Nanobody substitutions against ribosomal protein eL8/eL30/eS12/Gadd45 domain-containing protein

The target is the ribosomal protein eL8/eL30/eS12/Gadd45 domain-containing protein from Lactobacillaceae: MTPEQQLLNLLGLAQRAGQLVTGEPMVLAAIKAGNIRFLWVANDMGASSKKKLTDKASFYHVPVSTAFNVAELSQATGRQRSALGVSNAGFAKKMQTLLDKMK

The starting nanobody, numbered sequentially along its chain, is: EVQLVESGGGLVQPGGSLRLSCAASGFTFDEWQMSWVRQAPGKGLEWVADIWLDGELTIYVDSVKGRFTISRDNAKKSLYLQMNSLRAEDTAVYYCARIVNWSARQIEIDHRGQGTLVTVSS

The predicted pose of the binder on its target:
């Protein structure tokens, strides 16, 4: 199984565990509140929304990945998603480890 | 050939404990997310617990939280379910399952064993 597929499976697990924040307004608020440990932003997201999310995450020192598009994030989580805030440090750590293997 | 063999089921009184085991072979065990699922008599398949590749992330259905512990030993290619404080509603055939795709709406199982029966009765 590739690191890419493992990441998508891990996103599905995080969704079932209730550890994802979704919806741009909710994600922005959660970043500001310090409740997001890792941020997924779809690489085909509209430029304005992508910049807003990425800038907010950078300001609050939240790691960001754009490794997947809307279709991939949506399939992994079972609902239409363009941005996912990971609220659990354990999930976030595993996601970062898998991303490092994709290089 | 992928094989999953469950064991450790049996008859136990309410409040008792059992430890289920699953021996895995024919695949690289430490690269796969694993699950325990169960099927009560006359019911559909229910997810019980899931465990990540390295054993460090686990999730449980609410009805077993605090009573059941999923674990794995990657060196021995084995999956475990420690079941404590058993109740009559835990009566089911328990299956060890390998997960190929994890959607929030569905977990896609590509292999499971024949199961081990757990009966909780007075």
């Amino acid at each position: 199984m590739t690191p890419e597929q493992q990441l998508l499976n891990l996103l599905g697990l995080a969704q079932r565990a209730g550890q994802l924040v979704t919806g741009e307004p909710m994600v922005l608020a959660a970043i500001k509140a310090g409740n997001i440990r890792f941020l997924w932003v779809a690489n085909d997201m509209g430029a304005s929304s992508k910049k807003k999310l990425t800038d907010k995450a950078s300001f609050y020192h939240v790691p960001v990945s754009t490794a997947f598009n809307v279709a991939e994030l949506s399939q992994a989580t079972g609902r239409q998603r363009s941005a996912l805030g990971v609220s659990n440090a354990g999930f976030a750590k595993k996601m970062q480890t898998l991303l490092d293997k994709m290089k | 050939e992928v094989q999953l063999v469950e064991s450790g089921g049996g008859l136990v009184q309410p409040g008792g404990s059992l430890r289920l085991s699953c021996a895995a072979s024919g695949f690289t065990f430490d690269e796969w997310q694993m699950s325990w699922v169960r099927q009560a008599p006359g019911k559909g398949l229910e997810w019980v617990a899931d465990i990540w590749l390295d054993g460090e992330l686990t999730i449980y259905v609410d009805s077993v939280k605090g009573r059941f512990t999923i674990s794995r030993d990657n060196a021995k290619k084995s999956l475990y379910l420690q079941m404590n404080s058993l109740r009559a509603e835990d009566t089911a055939v328990y299956y060890c399952a390998r997960i190929v795709n994890w959607s929030a709406r569905q977990i896609e199982i590509d292999h499971r064993g024949q199961g081990t029966l757990v009966t909780v009765s007075s």

All structures here are modeled rather than measured, so every effect on binding is a prediction.

1. In the starting binder, the first incumbent, CDR2 residue W52 rests against target Q6, N9, L10 and K94, while CDR3 residue V100 grazes target M1, Q5 and N9. What do W52G and V100A do together? The pair is predicted to be damaging. The candidate cannot be placed reliably on the target. Losing the broad tryptophan ring is a plausible cause, though the two effects are not separated.

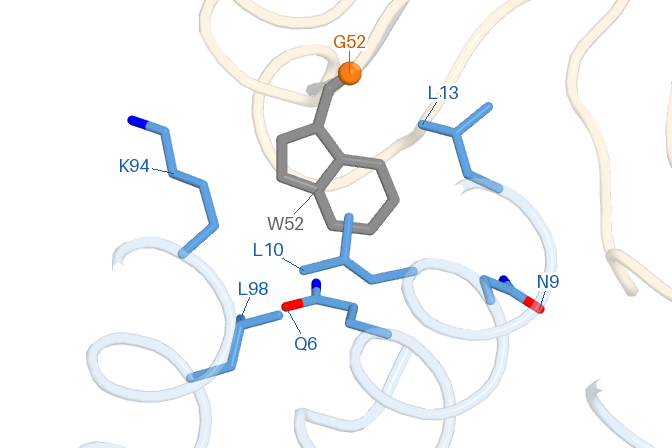
Binder W52G is shown near target Q6, N9, L10 and K94, with the old side chain gray, the new one orange and target residues blue. Throughout, dashed lines are the polar contacts of just the one model drawn; the text counts only contacts that most of the models share.

2. In CDR3, N101 lightly touches target Q5, N9 and Q75, and R105 lies against target G78. How does a candidate with N101K and R105G fare? It is expected to be a stronger binder and becomes the incumbent. Both new residues make only faint contact, and binder W102 loses a hydrogen bond to the target's G12 backbone. The contacts do not explain the gain, and neither substitution can be credited alone.

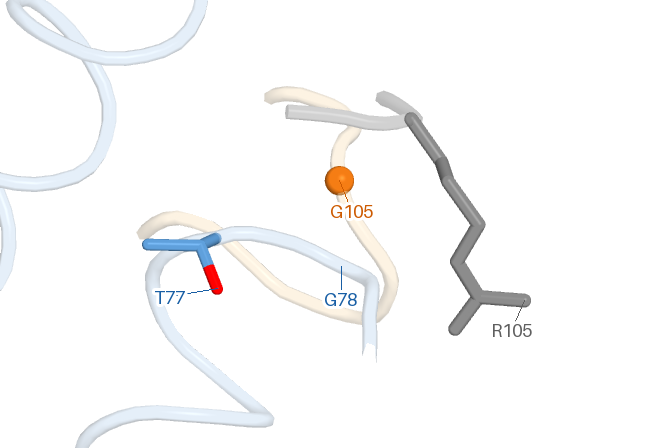
Binder R105G is shown beside target T77 and G78.

3. Binder W52 now contacts target Q6, N9, L10, L13 and K94. What follows from W52M? This substitution is predicted to be severely damaging. No dependable binding arrangement emerges. Methionine is hydrophobic but slim and flexible, which suggests that this helical surface needs a wide, rigid ring.

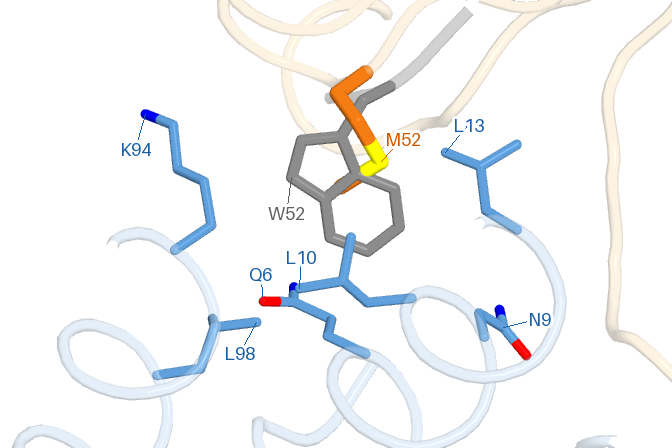
Binder W52M is shown among target Q6, N9, L10, L13 and K94.

4. CDR3 residue I107 only just reaches target R16. What is the effect of I107P? The candidate is expected to be a much stronger binder and takes over as incumbent. Proline sits against target R16, and its ring may also hold the loop in a shape suited to binding.

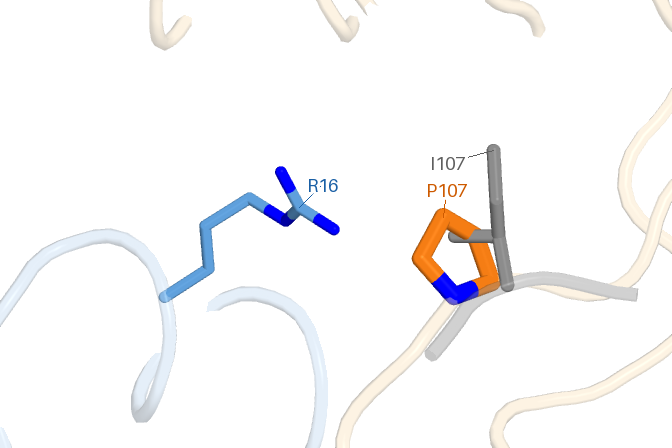
Binder I107P is shown next to target R16.

5. CDR2 residue D50 contacts target L13 and forms a salt bridge with target R16, to which CDR3 residue Q106 hydrogen-bonds. What happens with D50P and Q106S? A much weaker binder is expected. Both polar links to R16 disappear, as does its contact with binder framework residue W47. Leaving the arginine with fewer partners probably contributes.

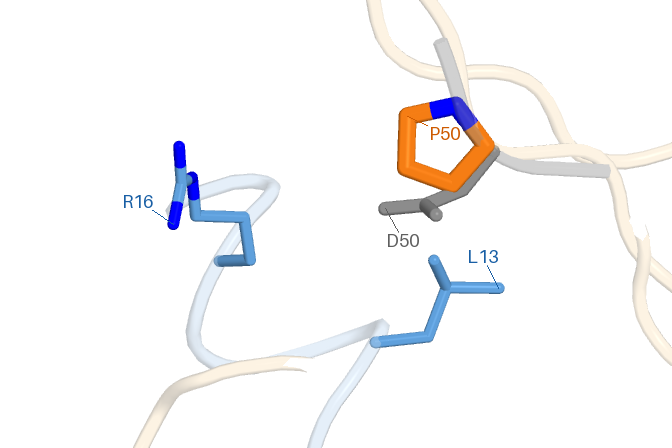
Binder D50P is shown with target L13 and R16.

6. How does D50N, at that same binder aspartate beside target L13 and R16, compare with the incumbent? It is predicted to be damaging. Asparagine keeps the L13 contact but loses the salt bridge, while other contacts come and go elsewhere. Since the two side chains are similar in size, the negative charge seems to matter.

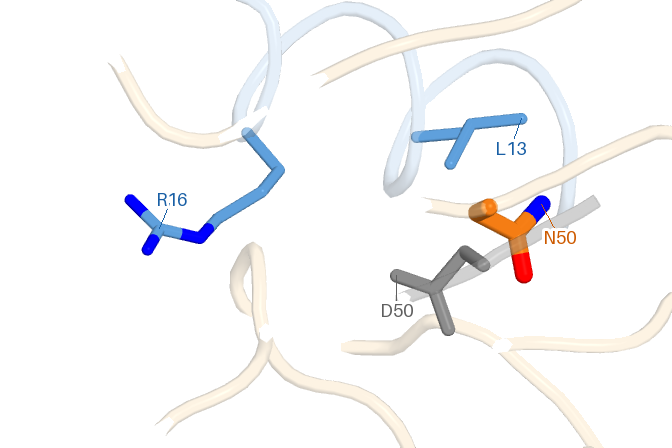
Binder D50N is shown with target L13 and R16.

7. What if D50P alone replaces the binder's salt-bridge partner for target R16, with binder Q106 left in place? The change is predicted to be highly damaging, so the harm in candidate 5 does not require Q106S. P50 only brushes target L13, and binder E31 and W52 lose contacts with target Q6. Proline may cost more than asparagine because it disturbs the backbone as well as removing the charge.

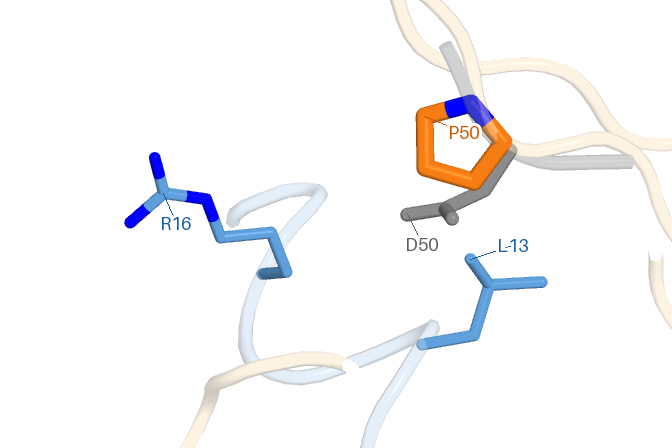
Binder D50P, made alone, is shown near target L13 and R16.

8. CDR2 residue L57 leans on target F91 and K94. Where does L57F leave the design? It is expected to be a far weaker binder. Phenylalanine adds contacts with target L10 and G90, but binder W52 loses target K94, and binder E31 loses its backbone hydrogen bond to target Q6. The larger ring may push its neighbors out of position.

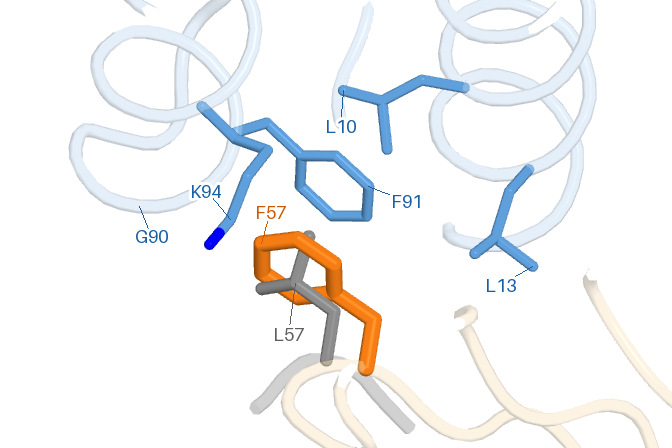
Binder L57F is shown among target L10, G90, F91 and K94.

9. CDR3 residue W102 hydrogen-bonds with target N9 and lies against N9, G12, L13, R16 and A76. What does W102Y bring? It is predicted to be advantageous and is carried into the new incumbent. Tyrosine gives up the N9 hydrogen bonds and the L13 contact, keeps the other packing, and hydrogen-bonds to target R16. An aromatic ring tipped with a hydroxyl probably suits a site bordered by arginine.

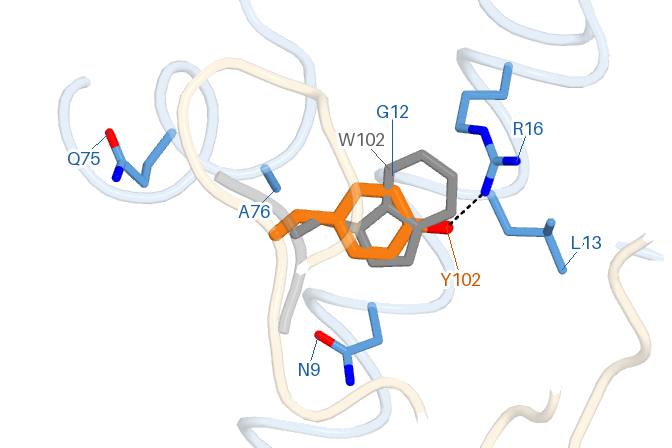
Binder W102Y is shown among target N9, G12, L13, R16 and A76.

10. CDR2 residue I59 covers target L13, R16 and A17. How does I59K turn out? The result is expected to be a much weaker binder. Lysine hydrogen-bonds to the target's R16 backbone but leaves L13, and binder Y102 loses its bond to R16. A positive charge is probably ill suited to a hydrophobic patch beside an arginine.

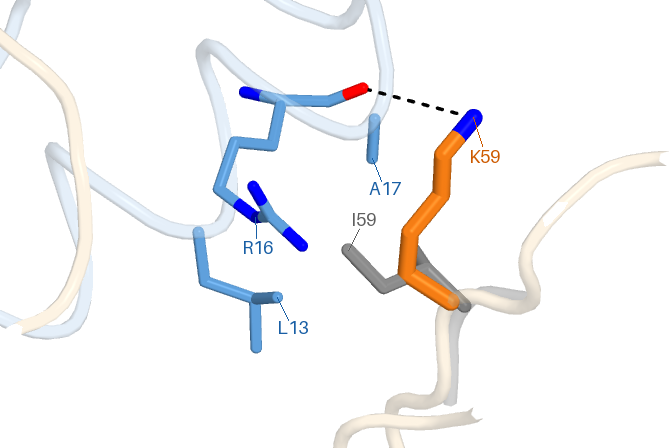
Binder I59K is shown against target L13, R16 and A17.

11. Binder G105 shares a backbone-to-backbone hydrogen bond with target Q75. What comes of G105T? The substitution is predicted to be very damaging. The threonine backbone bonds to target R16 instead, while binder Y102 and S103 lose their hydrogen bonds to target R16 and Q75, respectively. A branched side chain may disfavor a loop shape that glycine allows.

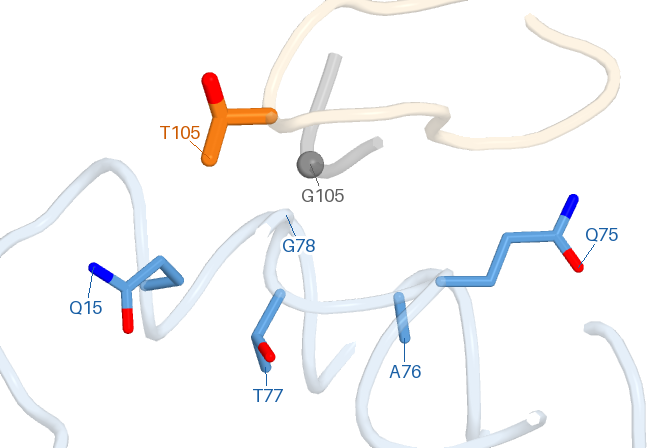
Binder G105T is shown near target Q75, A76, T77 and G78.

12. CDR3 residue S103 hydrogen-bonds to target Q75. How does the design respond to S103F? The change is predicted to be tolerated, with no clear gain, and the incumbent stays. Phenylalanine rests against Q75, perhaps making up for the lost bond.

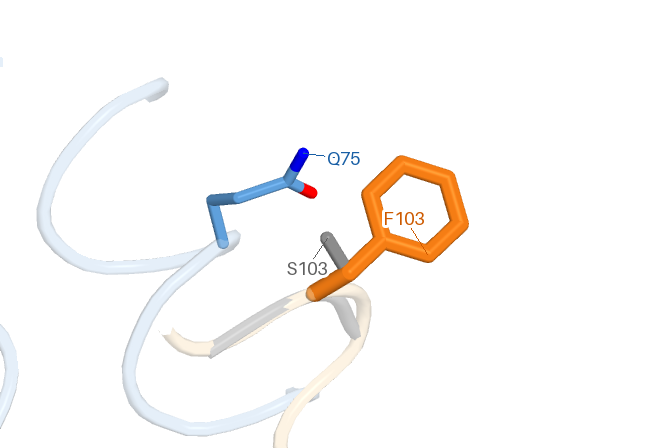
Binder S103F is shown beside target Q75.

13. Binder K101 skims target Q5 and N9. What does K101R do? Binding is expected to be about the same, so lysine is kept. Arginine makes equally faint contact, and binder W47 loses its contact with target R16. This peripheral position appears to accept either long, positive side chain.

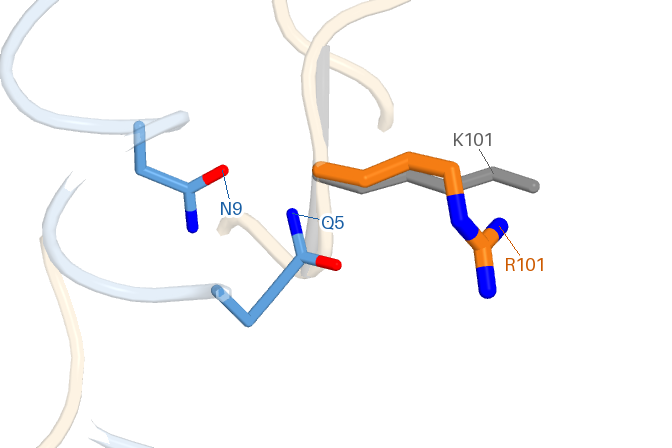
Binder K101R is shown near target Q5 and N9.

14. Binder Y102 contacts target N9, G12 and A76 and hydrogen-bonds to target R16, while binder G105 bonds to the target's Q75 backbone. How do Y102F and G105Y perform together? The candidate is expected to be a weaker binder. F102 gains contact with target L13 and a backbone bond to target N9, and Y105 meets target G78. However, target R16 loses both the tyrosine hydrogen bond and its salt bridge with binder D50. The missing hydroxyl, the missing glycine or both could be responsible.

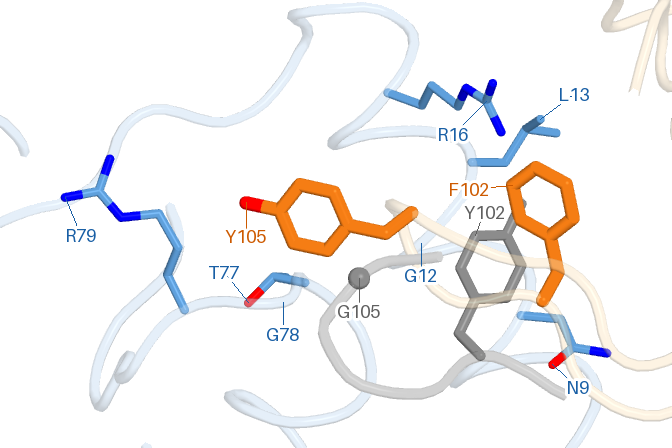
Binder Y102F and G105Y are shown with target N9, L13, R16 and G78.

15. CDR1 residue E31 hydrogen-bonds to the target's M1 backbone and, through its own backbone, to target Q6, which CDR2 residue L53 also contacts. What results from E31W with L53H? Together they are predicted to be damaging. W31 keeps the Q6 bond but trades the M1 bond for packing, and H53 scarcely reaches Q6. Either loss might account for the decline.

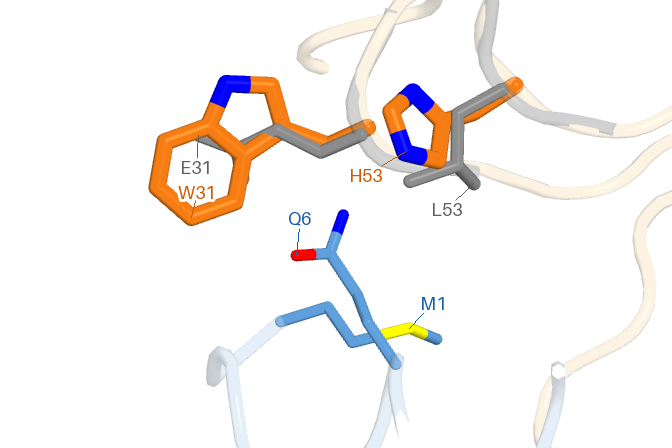
Binder E31W and L53H are shown beside target M1 and Q6.

16. Binder P107 rests on target R16. What is the outcome of P107K? A weaker binder is expected. Lysine still contacts R16 but brings a like charge close to it, and binder Y102 loses its hydrogen bond there. Repulsion and a looser loop are both plausible causes.

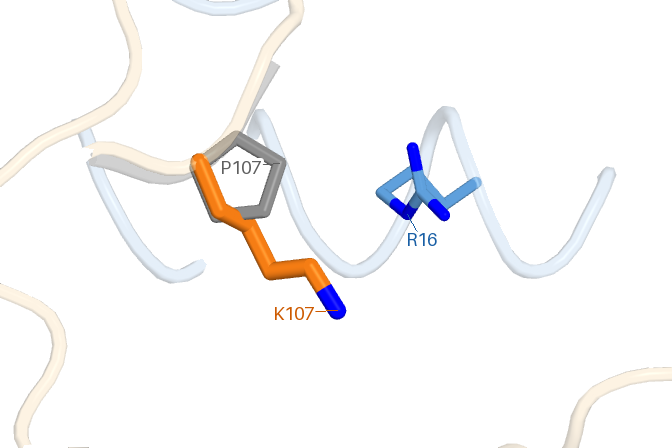
Binder P107K is shown next to target R16.

The best design overall is candidate 9, which carries N101K, W102Y, R105G and I107P and is expected to be a much stronger binder than the start: EVQLVESGGGLVQPGGSLRLSCAASGFTFDEWQMSWVRQAPGKGLEWVADIWLDGELTIYVDSVKGRFTISRDNAKKSLYLQMNSLRAEDTAVYYCARIVKYSAGQPEIDHRGQGTLVTVSS

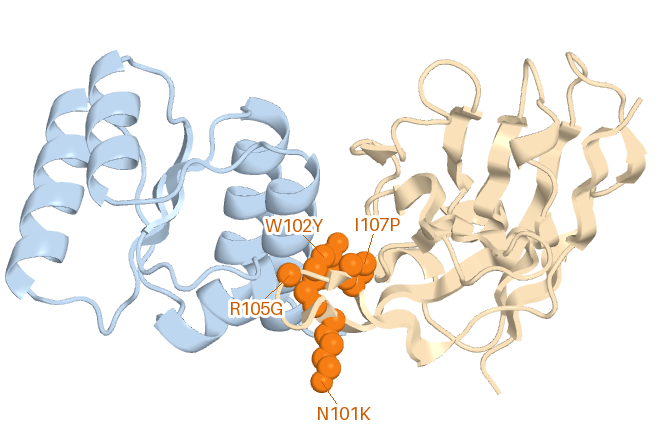
The final complex is shown with the target pale blue, the binder pale orange and the side chains that differ from the start as orange spheres.

The predictions favor a binder that surrounds target R16 with a negative charge at position 50, a tyrosine at 102 and a proline at 107, alongside framework W47. Against the target's helices, they favor the broad ring of binder W52 and the aliphatic side chains of L57 and I59. Binder D54 and E56 form salt bridges with target K94, although neither is varied. Glycine appears best at binder position 105, where the CDR3 backbone pairs with target Q75, and binder E31 and L53 are favored over tryptophan and histidine as a pair. There is some freedom at binder positions 101 and 103, which accept arginine and phenylalanine, respectively.

In the binder, the predictions argue against shrinking W52, removing the charge at 50 (especially with proline), enlarging L57 to phenylalanine, putting threonine at 105, or placing lysine at 59 or 107 near target R16.